# A nanobody on the helix-and-strand face of a Deinococcus monooxygenase family protein

The nanobody covered a surface where a helical stretch, rich in charged and aromatic side chains, ran through a loop into a beta strand. The target was an antibiotic biosynthesis monooxygenase family protein from Deinococcus, possibly just one domain of it. Every structure here was computed, and each judgment of binding came from those models, not from measurement.

Target sequence: MYARVVMVMIRQGKTEGTVEIFQDALIPVLREQAGFRGARLLTDANSGKGLMITLWESEAQMRANEASGFFREQLARFAPVLSAPPSAEHYEVSVSV

Starting nanobody: QVQLQESGGGLVQAGGSLRLSCAASGRVANADGMAWFRQTPGKEREFVAAIIWSRGTTLYADSVKGRLTISRGNAKNTVSLQMNVLKPDDTAVYYCAADHSTPSGLIFYWGQGTQVTVSS

The two are predicted to dock like this:
């Protein structure tokens, strides 16, 4: 299982709006992606930092999702609520409960 | 090494037009898309527009819809931002951005920015 972890900085006062976009716009289309296994959105309203985590059955499926342009298209939908460029990192999920 | 280079900024009267360009090279020469952001002193950086080539998608901030247009530039690996009906509130440094995929993640690159000043 693999994860793509996107660190974002959310514009002041936009944490609730970010949660709504993630839940209402992103999750439905993520469920249609081959190998999608789950997602987490972590937020800290005090700092404005957020982590958007998507879980994938295989590294190949995570990379195919990224190469298709799907991820970049969805990330661009969040751009209006962000105050800084995001960063993204790839991880193998070594332990999951 | 320069990855993104903006051009076309300047001073323009309110209601006027400007065309910004951004050339991608090096690690972002084959990026699947590019974006424009802007920033005024004392404010957070603000999204303006994005284009994703593989998806055929363009996206705009609400504040610029109908006035600004992102498109592929005339030269290879370039993006343009056509800016029409400019307002004093559009005064900012405009940055282009793109990302490069690596085995470990995505690295985002930014240009140095180009100043746009709209006088009333």

Numbering runs sequentially along each chain, without an antibody scheme. At the start, the nanobody's CDR2 lay against the target's helix near Glu73, while CDR3 reached Arg72 and paired with the target's strand at Ala88 and His90. Each variant was made from the working design, the best so far, and compared with it.

## CDR2 on the helix, CDR3 on the strand

The first variant put threonine in place of both Ile52 and Ser54, and glycine in place of Asp99. It was predicted to be very harmful, yielding no reliable complex. Ile52 had rested against the target's Arg72 and Glu73, and Asp99 had formed a salt bridge with Arg72, but the costly edit could not be singled out.

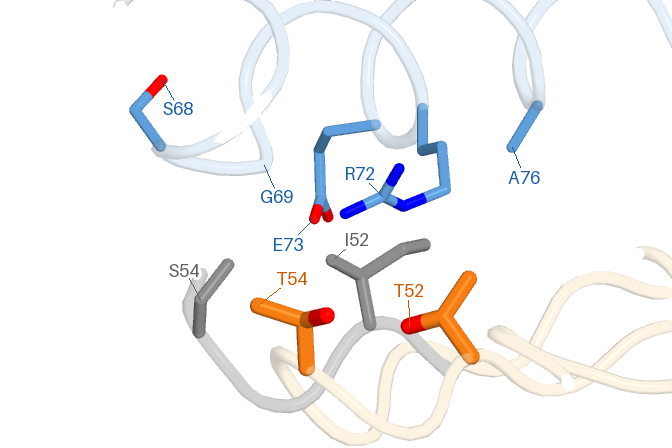
Threonine in place of Ile52 and Ser54, near the target's Ser68, Gly69, Arg72 and Glu73, with old side chains gray, new ones orange and target residues blue. The close-ups each come from a single predicted structure, whose polar contacts are dashed; the description keeps to bonds found in a majority of the models.

With isoleucine in place of Thr57 and arginine in place of Ser104 and Gly105, the nanobody was expected to be a weaker binder. Isoleucine has no hydroxyl, so the hydrogen bond to the target's Glu73 disappeared. Arg104 preserved the backbone pairing with the target's His90, whereas Arg105 gave up glycine's backbone bond to it and leaned on Glu89.

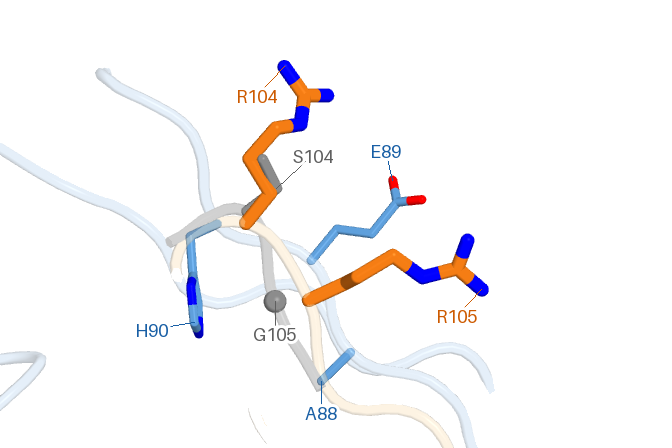
Arginine in place of Ser104 and Gly105, beside the target's Ala88, Glu89 and His90.

Tyrosine in place of Leu59, alanine in place of Asp99 and arginine in place of Gly105 were together predicted to be severely harmful. No dependable model emerged to separate the effects on three former partners, the target's Ala76, Arg72 and His90.

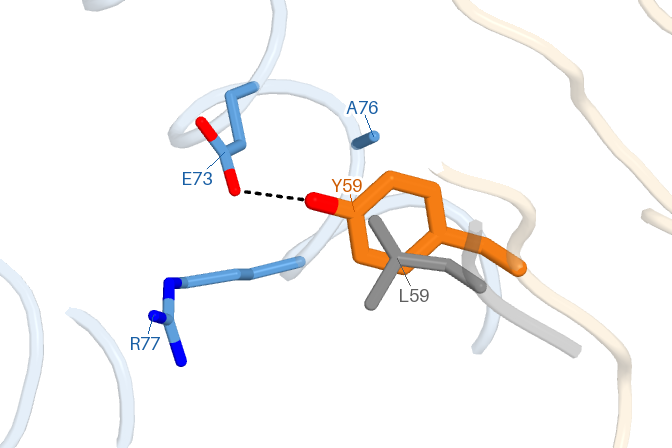
Tyrosine in place of Leu59, near the target's Glu73, Ala76 and Arg77.

Glutamate in place of Gly33, with arginine in place of Ser104 and Gly105, gave what was expected to be a much weaker binder. Glu33 only grazed the target's Arg72 and Ala76. Arg105 gained a salt bridge with the target's Glu89 but again lost its backbone bond to His90, and the framework's Arg45 let go of the target's Arg11. A complementary charge evidently could not rescue this combination.

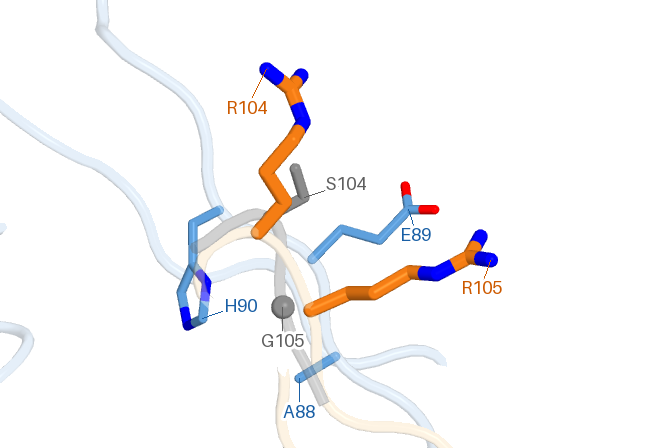
Arginine in place of Ser104 and Gly105, with the target's strand from Ala88 to His90.

## The target's Glu73 and Arg72

Asparagine in place of Arg55, on its own, was predicted to be very harmful. Arginine had stretched across the target's Gly69 and Phe70 and formed a salt bridge with Glu73. The shorter, neutral amide managed only a hydrogen bond to Glu73, and the nanobody's Thr57 lost its own. Both reach and positive charge probably mattered.

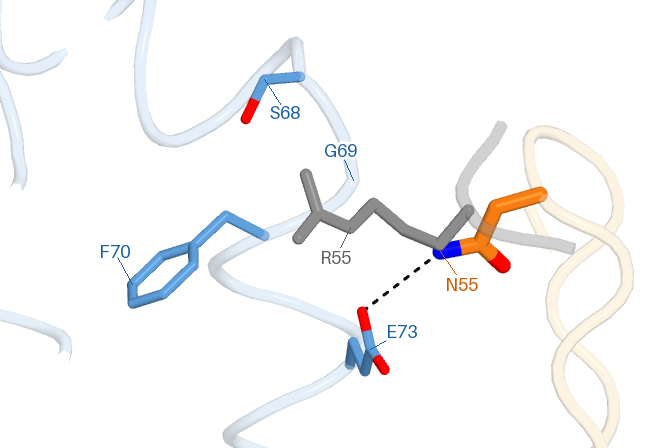
Asparagine in place of Arg55, by the target's Gly69, Phe70 and Glu73.

A far weaker binder was expected from serine in place of Asp32, asparagine in place of Asp99 and tyrosine in place of Phe108. The complex could not be modelled with confidence. Two negative charges had left the vicinity of the target's Arg72, and a hydroxyl had been added to a ring that lay against its Leu75 and Pro86. Either change might have contributed.

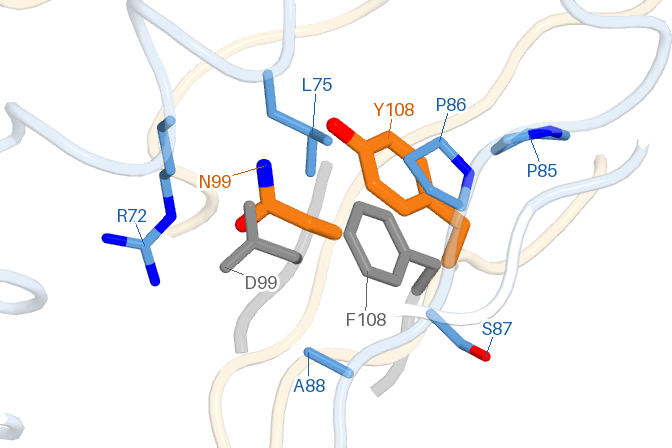
Tyrosine in place of Phe108 and asparagine in place of Asp99, near the target's Arg72, Leu75 and Pro86.

## CDR3 and the neighbouring nonpolar surface

Histidine in place of Pro103 was predicted to be harmless, with no real gain. The backbone bonds to the target's Arg63 and His90 survived, and histidine added a bond to Arg63, while the framework's Glu44 lost one to the target's Gln12. The position seemed to work mainly through its backbone. Proline stayed.

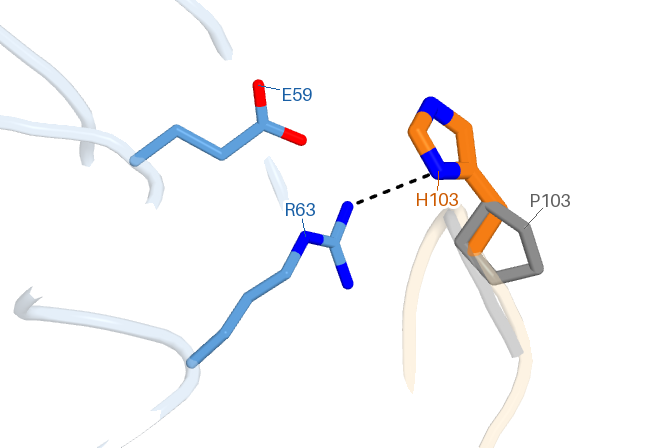
Histidine in place of Pro103, near the target's Glu59 and Arg63.

Isoleucine in place of Thr102 and Ser104, with tyrosine in place of Phe108, was predicted to be highly harmful and left no trustworthy docking. Thr102 had hardly met the target, and Ser104 had paired with the target's His90. Tyr108 had now accompanied two such collapses, though never alone.

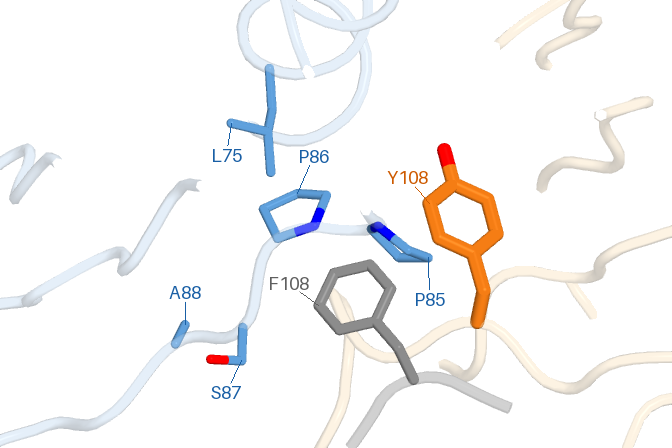
Tyrosine in place of Phe108, beside the target's Leu75, Pro85, Pro86 and Ser87.

Phenylalanine in place of Leu59 and isoleucine in place of Leu106 were predicted to be helpful. Leucine 59 had touched only the target's Ala76, whereas the broader ring also covered Glu73 and Arg77. Ile106 kept the backbone pairing with the target's Ala88 and the contact with Phe71, and additionally reached Glu66. The nanobody's Ser101 and Glu44 gained links to the target's Glu66 and Arg11, respectively. Fuller packing plausibly helped, though neither edit was isolated. Both entered the working design.

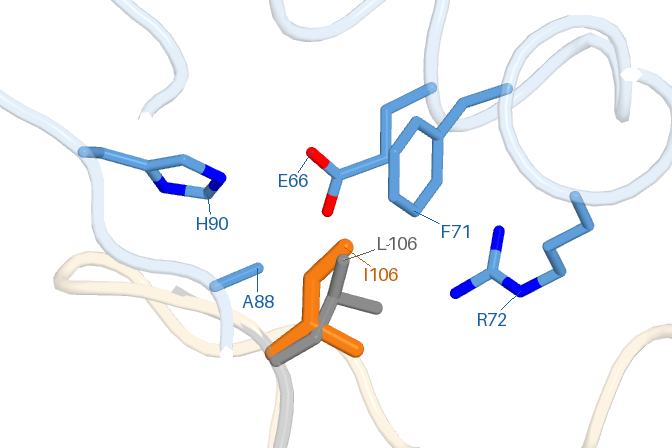
Isoleucine in place of Leu106, among the target's Glu66, Phe71 and Ala88.

## Along the target's helix

The variant with alanine in place of Arg55, histidine in place of Thr57 and valine in place of Ser104 was expected to be a much weaker binder. His57 still bonded to the target's Glu73, and Val104 still paired with His90. Alanine, however, scarcely reached Glu73, making the lost salt bridge a likely contributor.

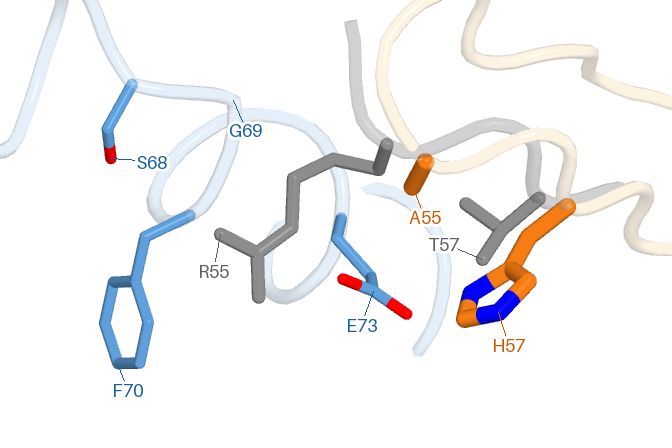
Alanine in place of Arg55 and histidine in place of Thr57, near the target's Gly69 and Glu73.

Phenylalanine in place of Ala50 and tyrosine in place of Arg55 were also predicted to be very harmful. Phe50 found the target's Leu75, and Tyr55 lay on Gly69 and bonded to the backbone of Ser68. Yet the target's Glu73 lost both its salt bridge and its bond from the nanobody's Thr57, which the added aromatic contact apparently could not offset.

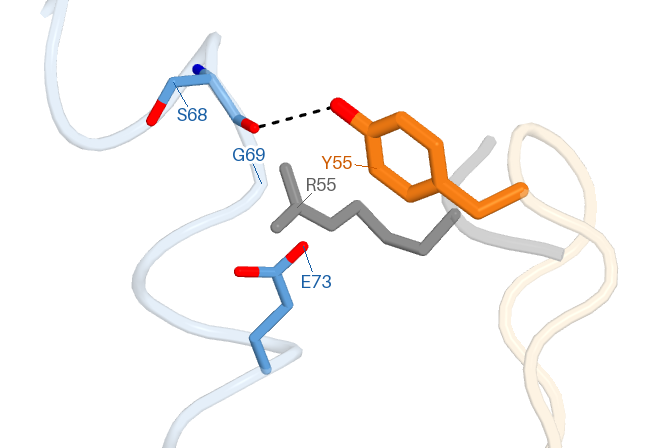
Tyrosine in place of Arg55, with the old binder laid onto the new pose, by the target's Ser68, Gly69 and Glu73.

Alanine in place of Gly33 was predicted to be harmless but no better. Its methyl group met the target's Arg72, where glycine had made no lasting contact, but polar links to the target's Arg11, Glu66 and Ser68 dropped away. The working design kept glycine.

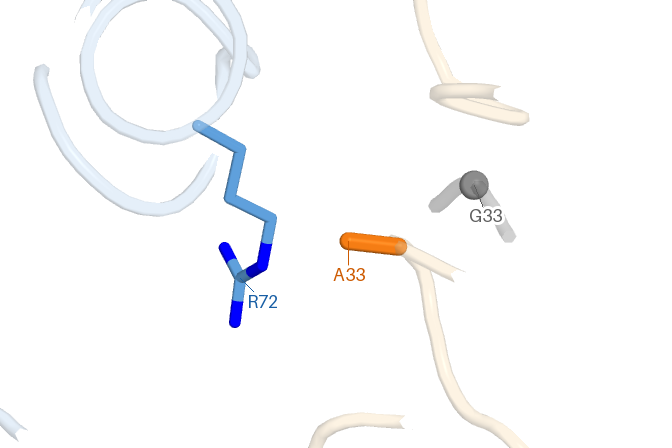
Alanine in place of Gly33, next to the target's Arg72.

Serine in place of Asp99 produced what was expected to be a stronger binder, and it was carried forward. A hydrogen bond to the target's Arg72 replaced the salt bridge and packing. That exchange does not explain the gain, but it showed that a negative charge here was dispensable in this design.

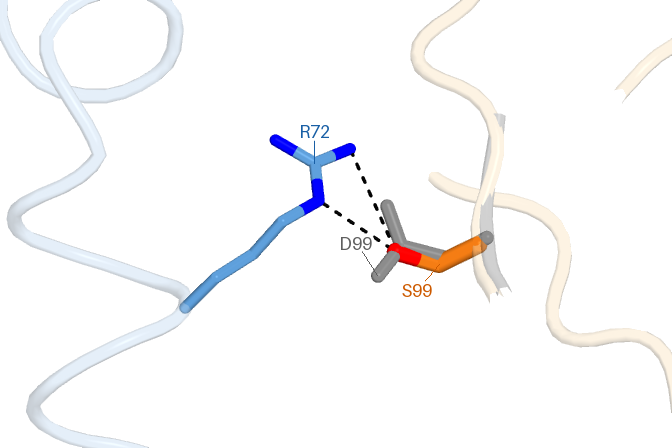
Serine in place of Asp99, next to the target's Arg72.

## Across the CDR loops

Leucine in place of Arg55, tryptophan in place of Phe59 and arginine in place of Ile106 were predicted to be harmful. The nanobody docked differently. Leu55 left the target's Glu73 for a patch including Phe71 and Ala88, Trp59 settled among Leu75, Phe78, Leu82 and Pro86, and Arg106 bonded to Pro85 and Ser87 instead of pairing with Ala88. These contacts reflected a rearranged interface and said little about the individual edits.

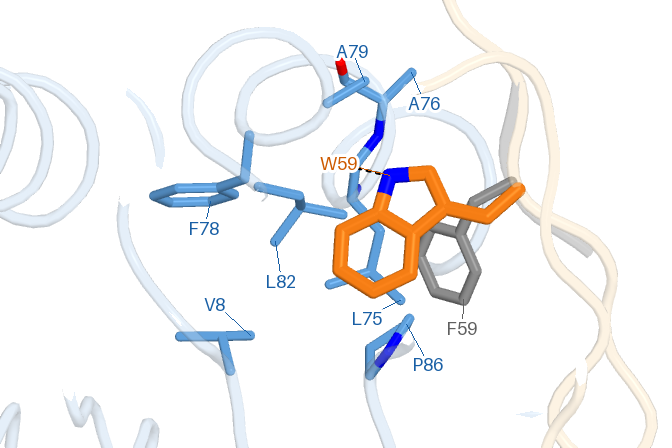
Tryptophan in place of Phe59, with the old binder laid onto the new pose, among the target's Leu75, Phe78, Leu82 and Pro86.

Lysine in place of Pro103 was predicted to make little difference and was not kept. As with histidine, the backbone bonds to the target's Arg63 and His90 persisted, again suggesting that the side chain was secondary.

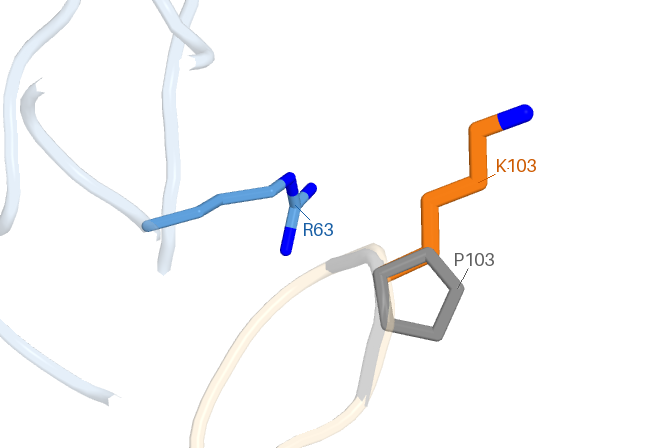
Lysine in place of Pro103, beside the target's Arg63.

Alanine in place of Gly33, aspartate in place of Ser99 and valine in place of Phe108 were predicted to be helpful, and all three joined the working design. Asp99 regained its salt bridge with the target's Arg72, and the nanobody's Asp32 formed another, while Ala33 only brushed it. Val108 sat on the target's Pro85 and Ser87, giving up Leu75 and Pro86. This sequence differed from the earlier, neutral Ala33 variant only at position 108, which pointed to valine as the useful edit. Perhaps its smaller size let the loops seat better.

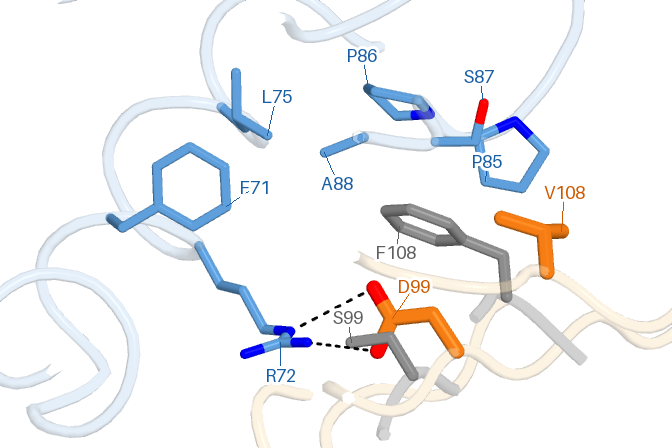
Valine in place of Phe108 and aspartate in place of Ser99, near the target's Arg72, Pro85 and Ser87.

A much weaker binder was expected with leucine in place of Asp32, methionine in place of Phe59 and leucine in place of Ile106. Leu32 still touched the target's Arg72 but could not form a salt bridge. Met59 held only the target's Ala76, and Leu106 kept Ala88 while losing Glu66 and Phe71. All three sites lost contacts, so the cost may have been shared.

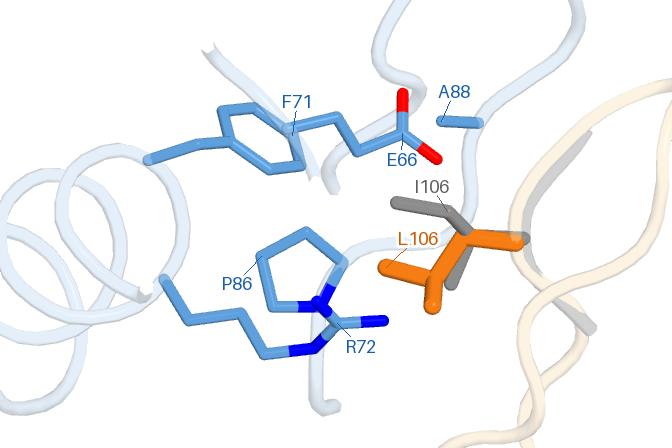
Leucine in place of Ile106, near the target's Glu66, Phe71 and Ala88.

Serine in place of Asp32, tyrosine in place of Pro103 and serine in place of Gly105 were predicted to be harmful. Tyr103 kept its backbone bonds and added a hydrogen bond to the target's Glu59. Ser32, though, lost the salt bridge to the target's Arg72, and Ser105 traded the backbone bond to His90 for contact with Glu89. Those two losses seemed the likelier causes.

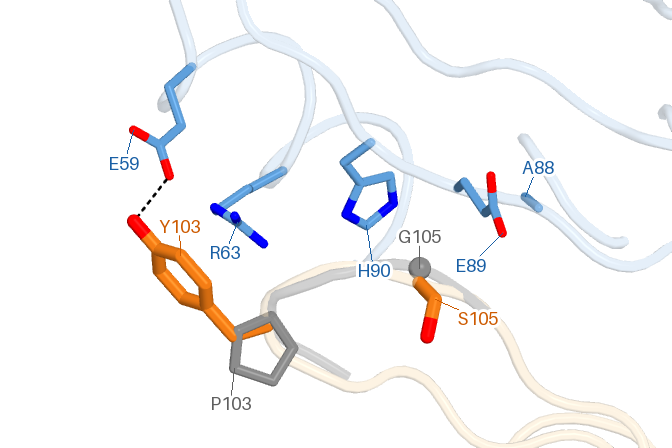
Tyrosine in place of Pro103 and serine in place of Gly105, near the target's Glu59, Arg63, Glu89 and His90.

## The interface as a whole

The best design carried Ala33, Phe59, Ile106 and Val108, with Asp99 restored. It was expected to be a far stronger binder than the starting nanobody, and its interface was modelled with confidence.

Final nanobody: QVQLQESGGGLVQAGGSLRLSCAASGRVANADAMAWFRQTPGKEREFVAAIIWSRGTTFYADSVKGRLTISRGNAKNTVSLQMNVLKPDDTAVYYCAADHSTPSGIIVYWGQGTQVTVSS

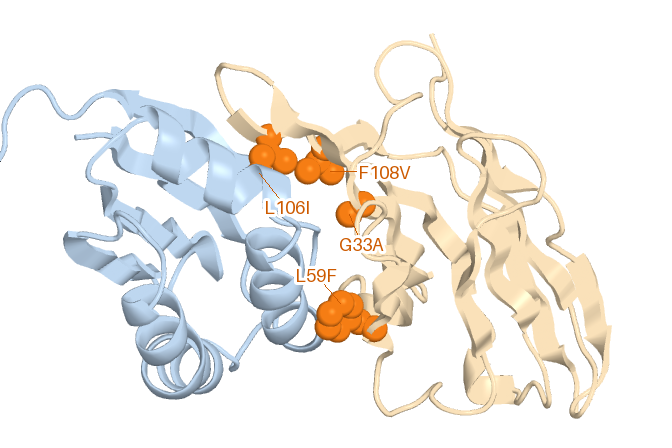
The whole final complex, with the target pale blue, the binder pale orange and side chains that differ from the start as orange spheres.

On the helix, the predictions favored a long, positive side chain at nanobody position 55 for the target's Glu73, supported by Thr57. Every variant lacking Arg55 fared worse. The target's Arg72 was suited by small polar or acidic partners, with aspartate at 32 and aspartate or serine at 99. Variants with glycine, alanine or asparagine at 99 lost the complex, always alongside other edits.

Along the strand, the predictions favored preserving CDR3's backbone bonds to the target's Ala88 and His90. Position 103 tolerated histidine or lysine, but every combination replacing Ser104 or Gly105 did worse, even one that gained a salt bridge.

For packing, the models preferred Phe59 over the target's Ala76 together with Ile106 against its Phe71, and a compact valine at 108, while the framework's Phe37 and Trp110 covered the target's loop around Pro85. They argued against combinations containing Tyr108, and against trading the Glu73 salt bridge or the backbone bonds for extra side-chain contact.